Side-chain recognition between a minibinder and an Rv2175c C-terminal domain-containing protein

The target is an Rv2175c C-terminal domain-containing protein from Alphaproteobacteria, or possibly one domain of it.

Target sequence: MEAQVIADTALLAQAFARGSAMKRDMLRVEGGVLSPDEFACRARLKVAELDEEPLLWLDIDGERVYPAFQIAGDGLLPGIGAVVEAFAIEEAWMRVNFMLTSDARLGGKRPVDALREGRISEVIEASQAYGEHGAA

Starting minibinder sequence: SKLLKLFIYFLKYAKDNLEKQEKLFEEIKKEYKKEKKEAKKKGDKEKEKELEKLWDEIFQEYKLQKSDSYNKKKQ

Predicted complex (target, then binder):
């Protein structure tokens, strides 16, 4: 194997390892992720109803998991469904990243925090704009 | 693939440089959208999944590289 191919492979392996570690760290933020049964219980939903709700979920090692930040008290975070429906992008990890990252369109607040404050229309507009260009 | 080649180029030449990171990431994103659109036109679901997995890795590394560069600049 040529030295350049070996060096390129090592660069890719390092990048992939860093990405996996960051994903694990992100999954621990805001109460982590929940199984479908656990999430439905906390959201006061039946498991079958999860497919009917516009919700964020991730495929982790073949298993569907739901970020817990979508729970507020004894139900779904108000506005989460409308925000999820508004995304221009479809990539699940990008959507989760949007929710947990400070956004200039929200005055530097995270979308999840702005939703908890009831700023639903602002977060919907921000989700529509996310990923259409650069970081915005 | 061209997407993978662009990502390798990013890893080699954009390290510690916020401006290059942003410029190259935009080129990578354009290529991802192009390749994904082509895969959708062909109905190639396996390629679509492959591209999304690679894109997820690229996006995570982009975030990490920006964070690293920002912290170095603040030091």
């Amino acid at each position: 194997m040529e030295a350049q191919v070996i060096a390129d492979t090592a660069l890719l392996a390092q990048a992939f390892a860093r990405g996996s570690a960051m994903k694990r760290d992100m999954l621990r933020v805001e109460g982590g992720v929940l199984s479908p049964d656990e999430f439905a219980c906390r959201a006061r939903l039946k498991v079958a109803e999860l497919d009917e709700e516009p919700l964020l979920w991730l495929d982790i090692d073949g298993e569907r998991v739901y970020p817990a930040f979508q729970i507020a008290g004894d139900g779904l975070l108000p506005g989460i469904g409308a925000v999820v429906e508004a995304f221009a992008i479809e990539e699940a990890w990008m959507r989760v990243n949007f929710m947990l990252t400070s956004d200039a369109r929200l005055g530097g607040k995270r979308p999840v925090d702005a939703l908890r404050e009831g700023r639903i229309s602002e977060v919907i507009e921000a989700s529509q704009a996310y990923g259409e260009h650069g970081a915005a | 693939s061209k997407l993978l080649k662009l990502f390798i180029y990013f890893l080699k030449y954009a390290k510690d440089n916020l401006e290059k990171q942003e410029k190259l990431f935009e080129e990578i994103k354009k290529e991802y959208k192009k390749e994904k659109k082509e895969a959708k036109k062909k109905g190639d679901k396996e390629k679509e999944k492959e591209l999304e997995k690679l894109w997820d890795e690229i996006f995570q590394e982009y975030k990490l590289q920006k964070s690293d560069s920002y912290n170095k600049k603040k030091q």

Nothing here was measured in an experiment; all structures and binding effects are computational predictions.

The first design makes the substitution F59Y in the binder's third helix, and predicted binding is far weaker than for the starting sequence. F59 rests against target residues M94 and N97, whereas the tyrosine variant cannot be placed reliably on the target. Tyrosine adds only a hydroxyl, which suggests that the site lacks either the room or a hydrogen-bond partner for it. The starting sequence remains the current lead.

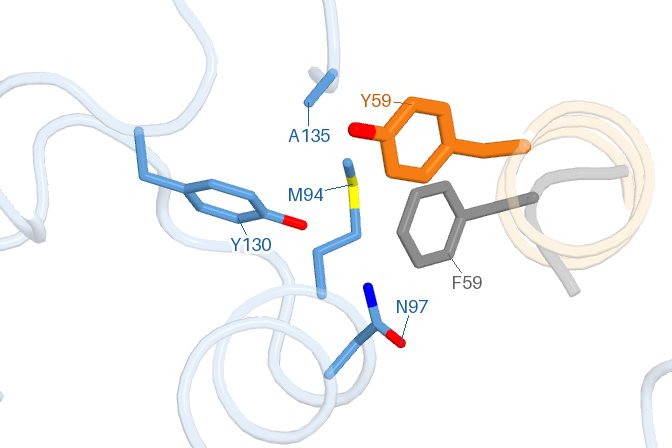
F59Y beside target M94, N97, Y130 and A135, with the old side chain in gray, the new one in orange and target residues in blue. Throughout, dashed lines are the polar contacts of just the one model drawn; the text counts only contacts that most of the models share.

E61R, on the same helix, is expected to give a much weaker binder. The glutamate touches target A15 and forms a salt bridge with target R18. With arginine, no dependable model of the complex emerges, plausibly because a larger, positive side chain now faces the positive R18.

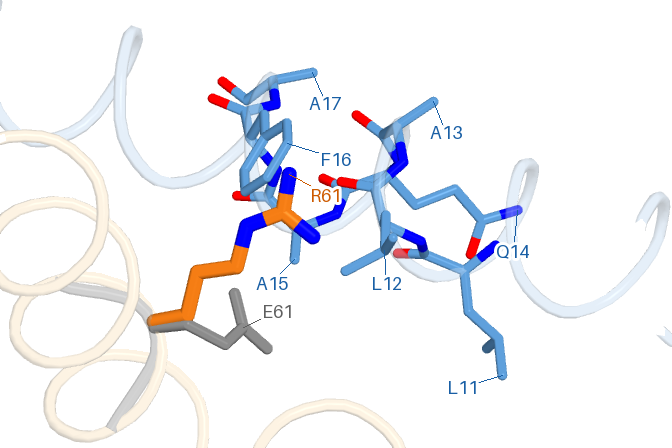
E61R overlaid on the earlier design's pose, near target L12, A15 and F16.

The next design places Y32P in the second helix, and the predicted effect is strongly negative. Y32 both lies against target E91 and hydrogen-bonds to it, while the variant has no well-defined binding position. Proline cannot supply that hydrogen bond and also lacks the backbone NH that helps hold a helix together, so the harm may extend to the binder's fold.

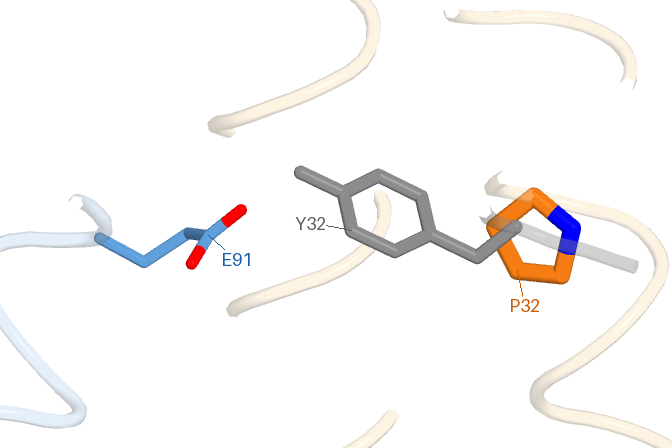
Y32P superimposed on the earlier design's pose, with target E91.

E61Q is predicted to be tolerated, leaving binding about level with the current lead. Glutamine gives up the salt bridge to target R18 but stays against target A15 and hydrogen-bonds to its backbone. Elsewhere, binder F59 and Q60 gain contact with target W93, while some first-helix packing and the salt bridge from binder D56 to target K23 disappear. Set beside E61R, this suggests that position 61 can do without its negative charge but does not accept a bulky positive group. The substitution is not carried forward.

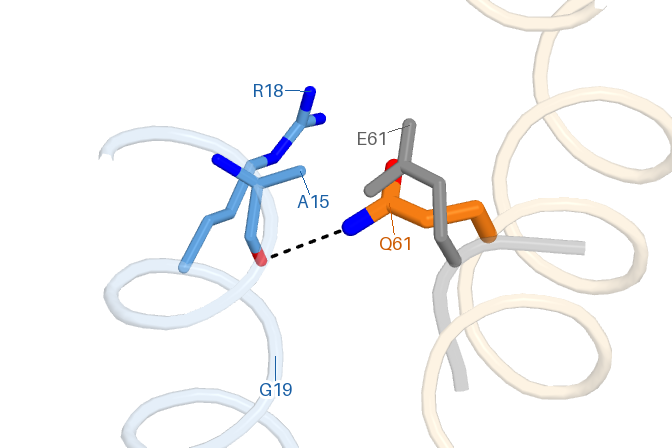
E61Q with target A15, R18 and G19.

A design carrying L4A, near the start of the first helix, is predicted to bind far worse. The binder's leucine makes a nonpolar contact with target L12, and shortening it leaves the docking uncertain. Alanine's lone methyl group probably cannot cover the same hydrophobic surface.

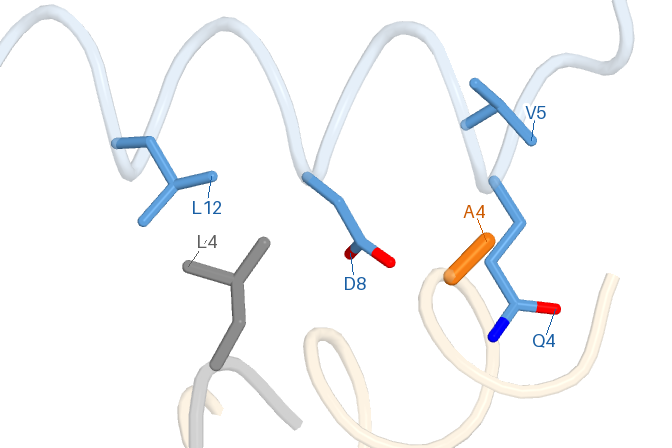
L4A laid onto the earlier design's pose, alongside target Q4, V5, D8 and L12.

F7Q+D68S alters the first and third helices together and is predicted to be severely damaging. In the current lead, F7 covers target L12 and A15, and D68 pairs with target R18. The variant yields no trustworthy bound structure. Putting a polar amide on a nonpolar patch could be responsible, as could removing the charge pair; this design does not separate them.

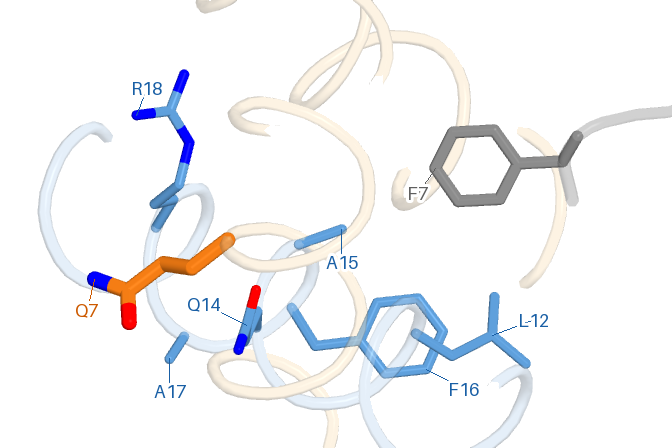
F7Q overlaid on the earlier design's pose, near target L12, A15, F16 and R18.

With W55L+L64I, both in the third helix, predicted binding is much weaker. W55 presses against target E91 and M94, and L64 against target R18 and M22; how the variant would sit is unresolved. Leucine offers much less surface than tryptophan, and isoleucine moves a branch next to the backbone, so either substitution might spoil the fit.

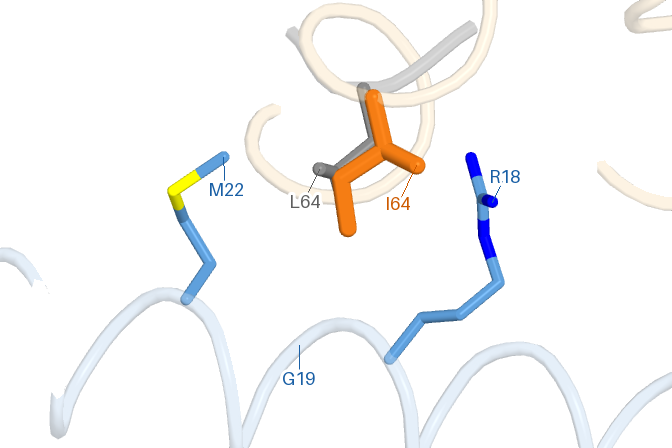
L64I superimposed on the earlier design's pose, with target R18, G19 and M22.

The design with L64V alone is expected to be a stronger binder. Valine keeps the contact with target M22 but, in this model, not the one with R18. Salt bridges from binder D56 to target K23 and from binder D68 to target R18 are also lost, so the contacts do not explain the gain. Because valine branches at the same point as isoleucine, branching alone is unlikely to account for the previous result. The L64V design becomes the current lead.

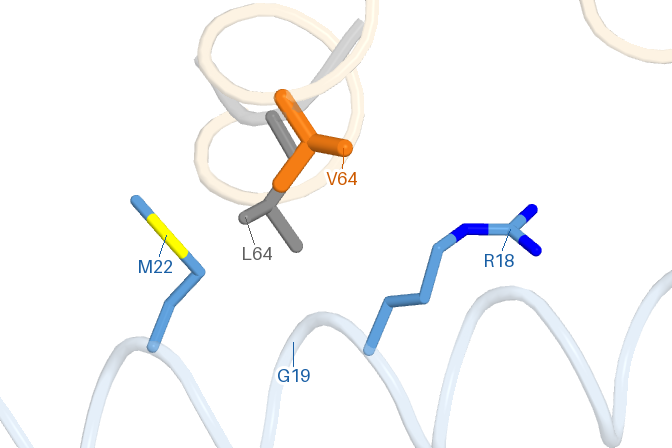
L64V with target R18, G19 and M22.

Adding E22K in the second helix has a large negative predicted effect. E22 has no lasting contact with the target, yet the lysine variant cannot be docked with confidence. No lost interaction at this position accounts for that. The charge reversal might disturb the binder's own helices or its overall electrostatics, but this is conjecture.

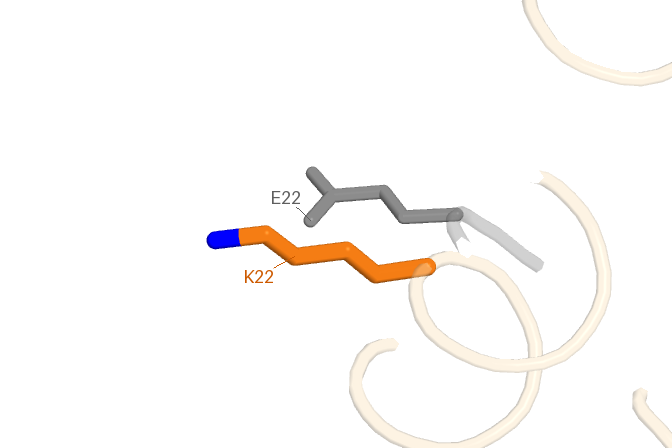
E22K on the binder, with no target residue near enough to be drawn.

K29Y+K42A replaces two lysines of the second helix and is predicted to be advantageous. K29 only grazes the target's C-terminal loop, at G131 and H133 through A135. Tyrosine settles against target M94, G134 and A135 and hydrogen-bonds to the backbone of G131. Glycine and alanine leave a loop's backbone accessible, which suits a flat ring tipped with a hydroxyl. Position 42 makes no persistent target contact before or after, so Y29 offers the more visible explanation, although neither substitution is tested alone. Both join L64V in the current lead.

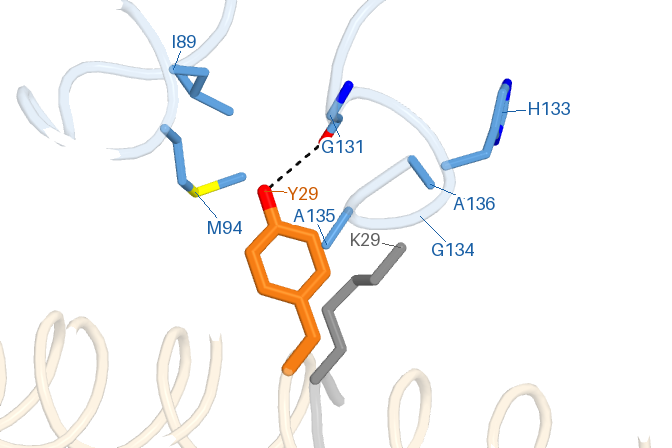
K29Y with target M94 and loop residues including G131, G134 and A135.

The design that adds Q60L in the third helix is predicted to bind better. Leucine meets the same target residues as glutamine: G19, M22 and K23. A glycine, a methionine and the hydrocarbon stem of a lysine form a largely nonpolar surface, which leucine can probably cover without the cost of stripping water from an amide. Nearby packing also grows, as binder W55, F59 and K63 gain contact with target E91, W93 and M26, respectively. Q60L is carried forward.

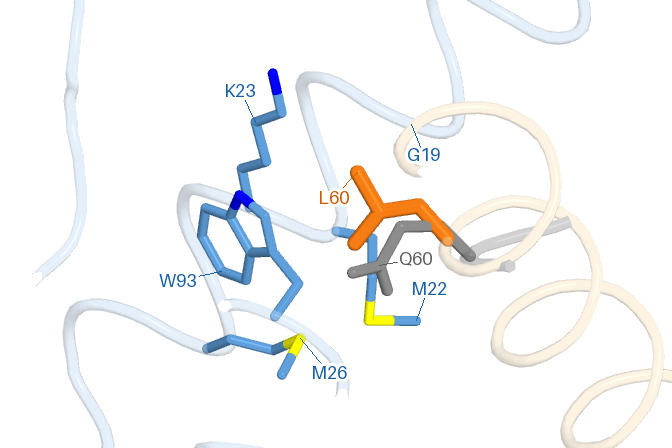
Q60L among target G19, M22, K23, M26 and W93.

With F59N, predicted binding is far weaker than for the current lead. The phenyl ring lies against target W93, M94 and N97, whereas asparagine merely brushes target Y130. Binder Y29 also loses target M94, and binder E26 lets go of target G134 and A135; new contacts elsewhere evidently do not compensate. Together with F59Y, this points to a site that needs a large nonpolar side chain and is particular about what lies at its tip.

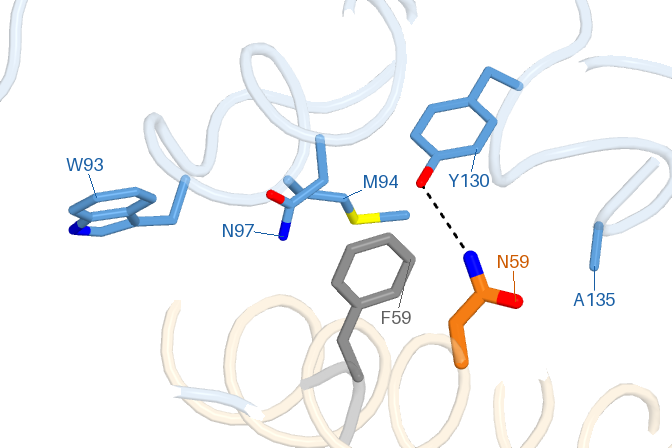
F59N with target W93, M94, N97, Y130 and A135.

For E57D, also in the third helix, the predicted effect is negative. Both acids touch target F16, but only glutamate forms a salt bridge with target K23. Aspartate is shorter by one methylene group and probably cannot carry its charge far enough. The hydrogen bond from binder K33 to the backbone of target E132 disappears as well.

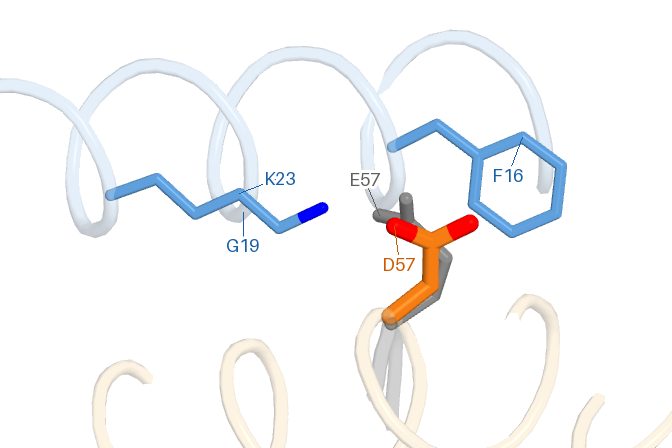
E57D beside target F16, G19 and K23.

K33N, in the second helix, leaves predicted binding essentially unchanged. Asparagine loses the lysine's hydrogen bond to the backbone of target E132 and finds no stable partner on the target, while binder L11 gains contact with target L12. That hydrogen bond therefore seems dispensable, which makes the lost salt bridge the likelier cause of the E57D result. The current lead keeps K33.

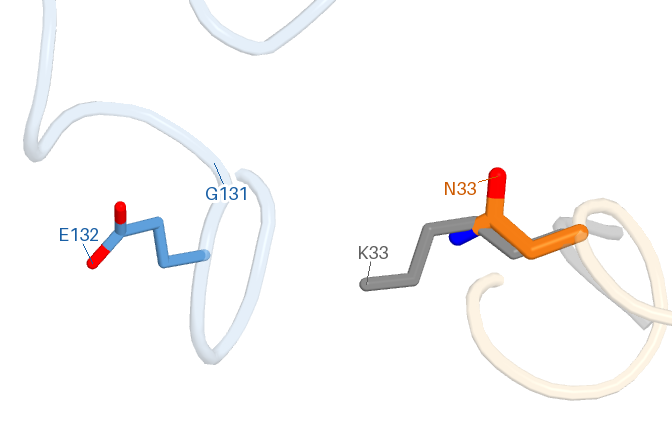
K33N with target G131 and E132.

The Y29R+E57K design is expected to be a weaker binder. Arginine preserves much of the tyrosine's role, touching target M94, G131 and G134 and bonding to the G131 backbone, but it misses A135. Binder E26 and K33 also lose their hold on that loop. K57 still touches target F16 but cannot pair with the like-charged target K23. Both the looser grip on the loop and the missing salt bridge may contribute.

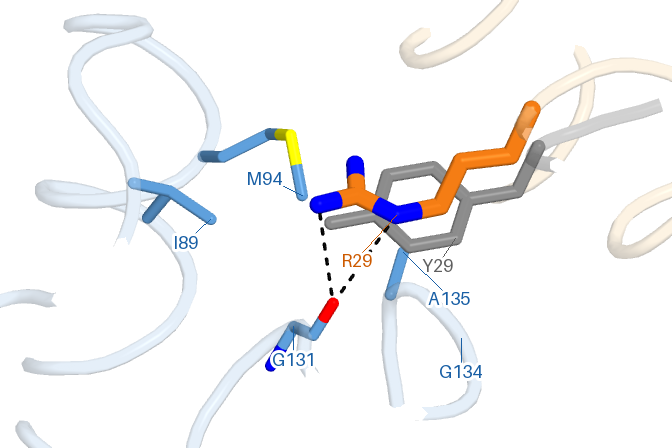
Y29R with target I89, M94, G131, G134 and A135.

Y29L+Y32K is predicted to be highly damaging, and no reliable binding arrangement is found. Leucine cannot reproduce the hydrogen bond from Y29 to target G131. Lysine could in principle pair with target E91, but it lacks the ring that Y32 lays against that residue. The two tyrosines may be valuable for combining packing with hydrogen bonding, though the loss cannot be assigned to either one.

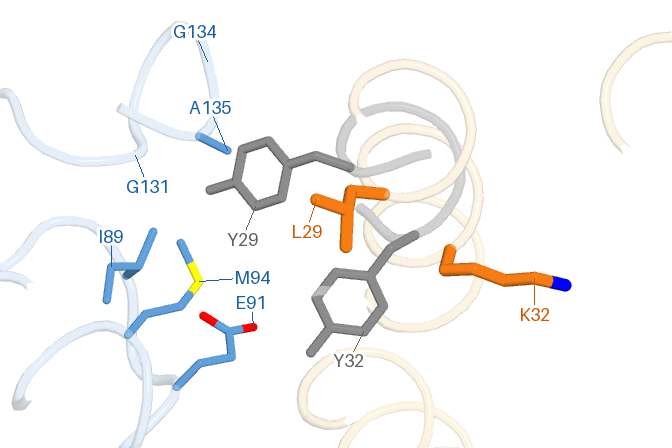
Y29L+Y32K laid onto the earlier design's pose, near target E91, M94, G131, G134 and A135.

The best design overall carries K29Y+K42A+Q60L+L64V. It is predicted to bind far better than the starting sequence, and its interface is modelled with confidence.

Final sequence: SKLLKLFIYFLKYAKDNLEKQEKLFEEIYKEYKKEKKEAKKAGDKEKEKELEKLWDEIFLEYKVQKSDSYNKKKQ

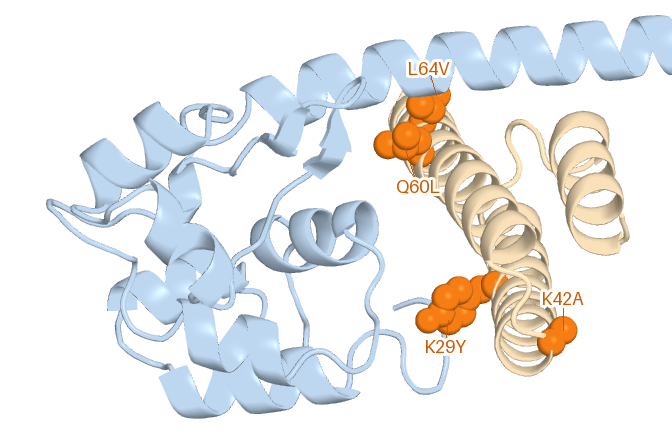
The whole final complex, with the target in pale blue, the binder in pale orange and side chains that differ from the start as orange spheres.

Against this target, the predictions favor nonpolar packing on the target's helices, flanked by complementary charges. On the binder's first helix, L4, F7, I8 and L11 cover the patch formed by target L11, L12 and A15. On the third, W55 and F59 lie against the region around target M94, with phenylalanine preferred at 59 over both tyrosine and asparagine. Leucine at 60 suits target G19, M22 and K23, and the compact valine is favored at 64, where it touches target R18 and M22 in the final model.

Facing the target's loops, the favored design has tyrosines at binder positions 29 and 32, each supplying a ring and a hydrogen bond. Position 57 does best with an acid long enough to reach target K23, while 61 accepts glutamate or glutamine. Binder K12 pairs with target D8, and K36 and K40 with the acidic loop around target E90, although no design tests these pairs.

The predictions disfavor arginine opposite target R18, proline at binder position 32, shorter side chains at 4 and 57, and polar groups at 59. They also argue for keeping binder E22, where a charge reversal is predicted to be very damaging even though the glutamate makes no steady contact with the target.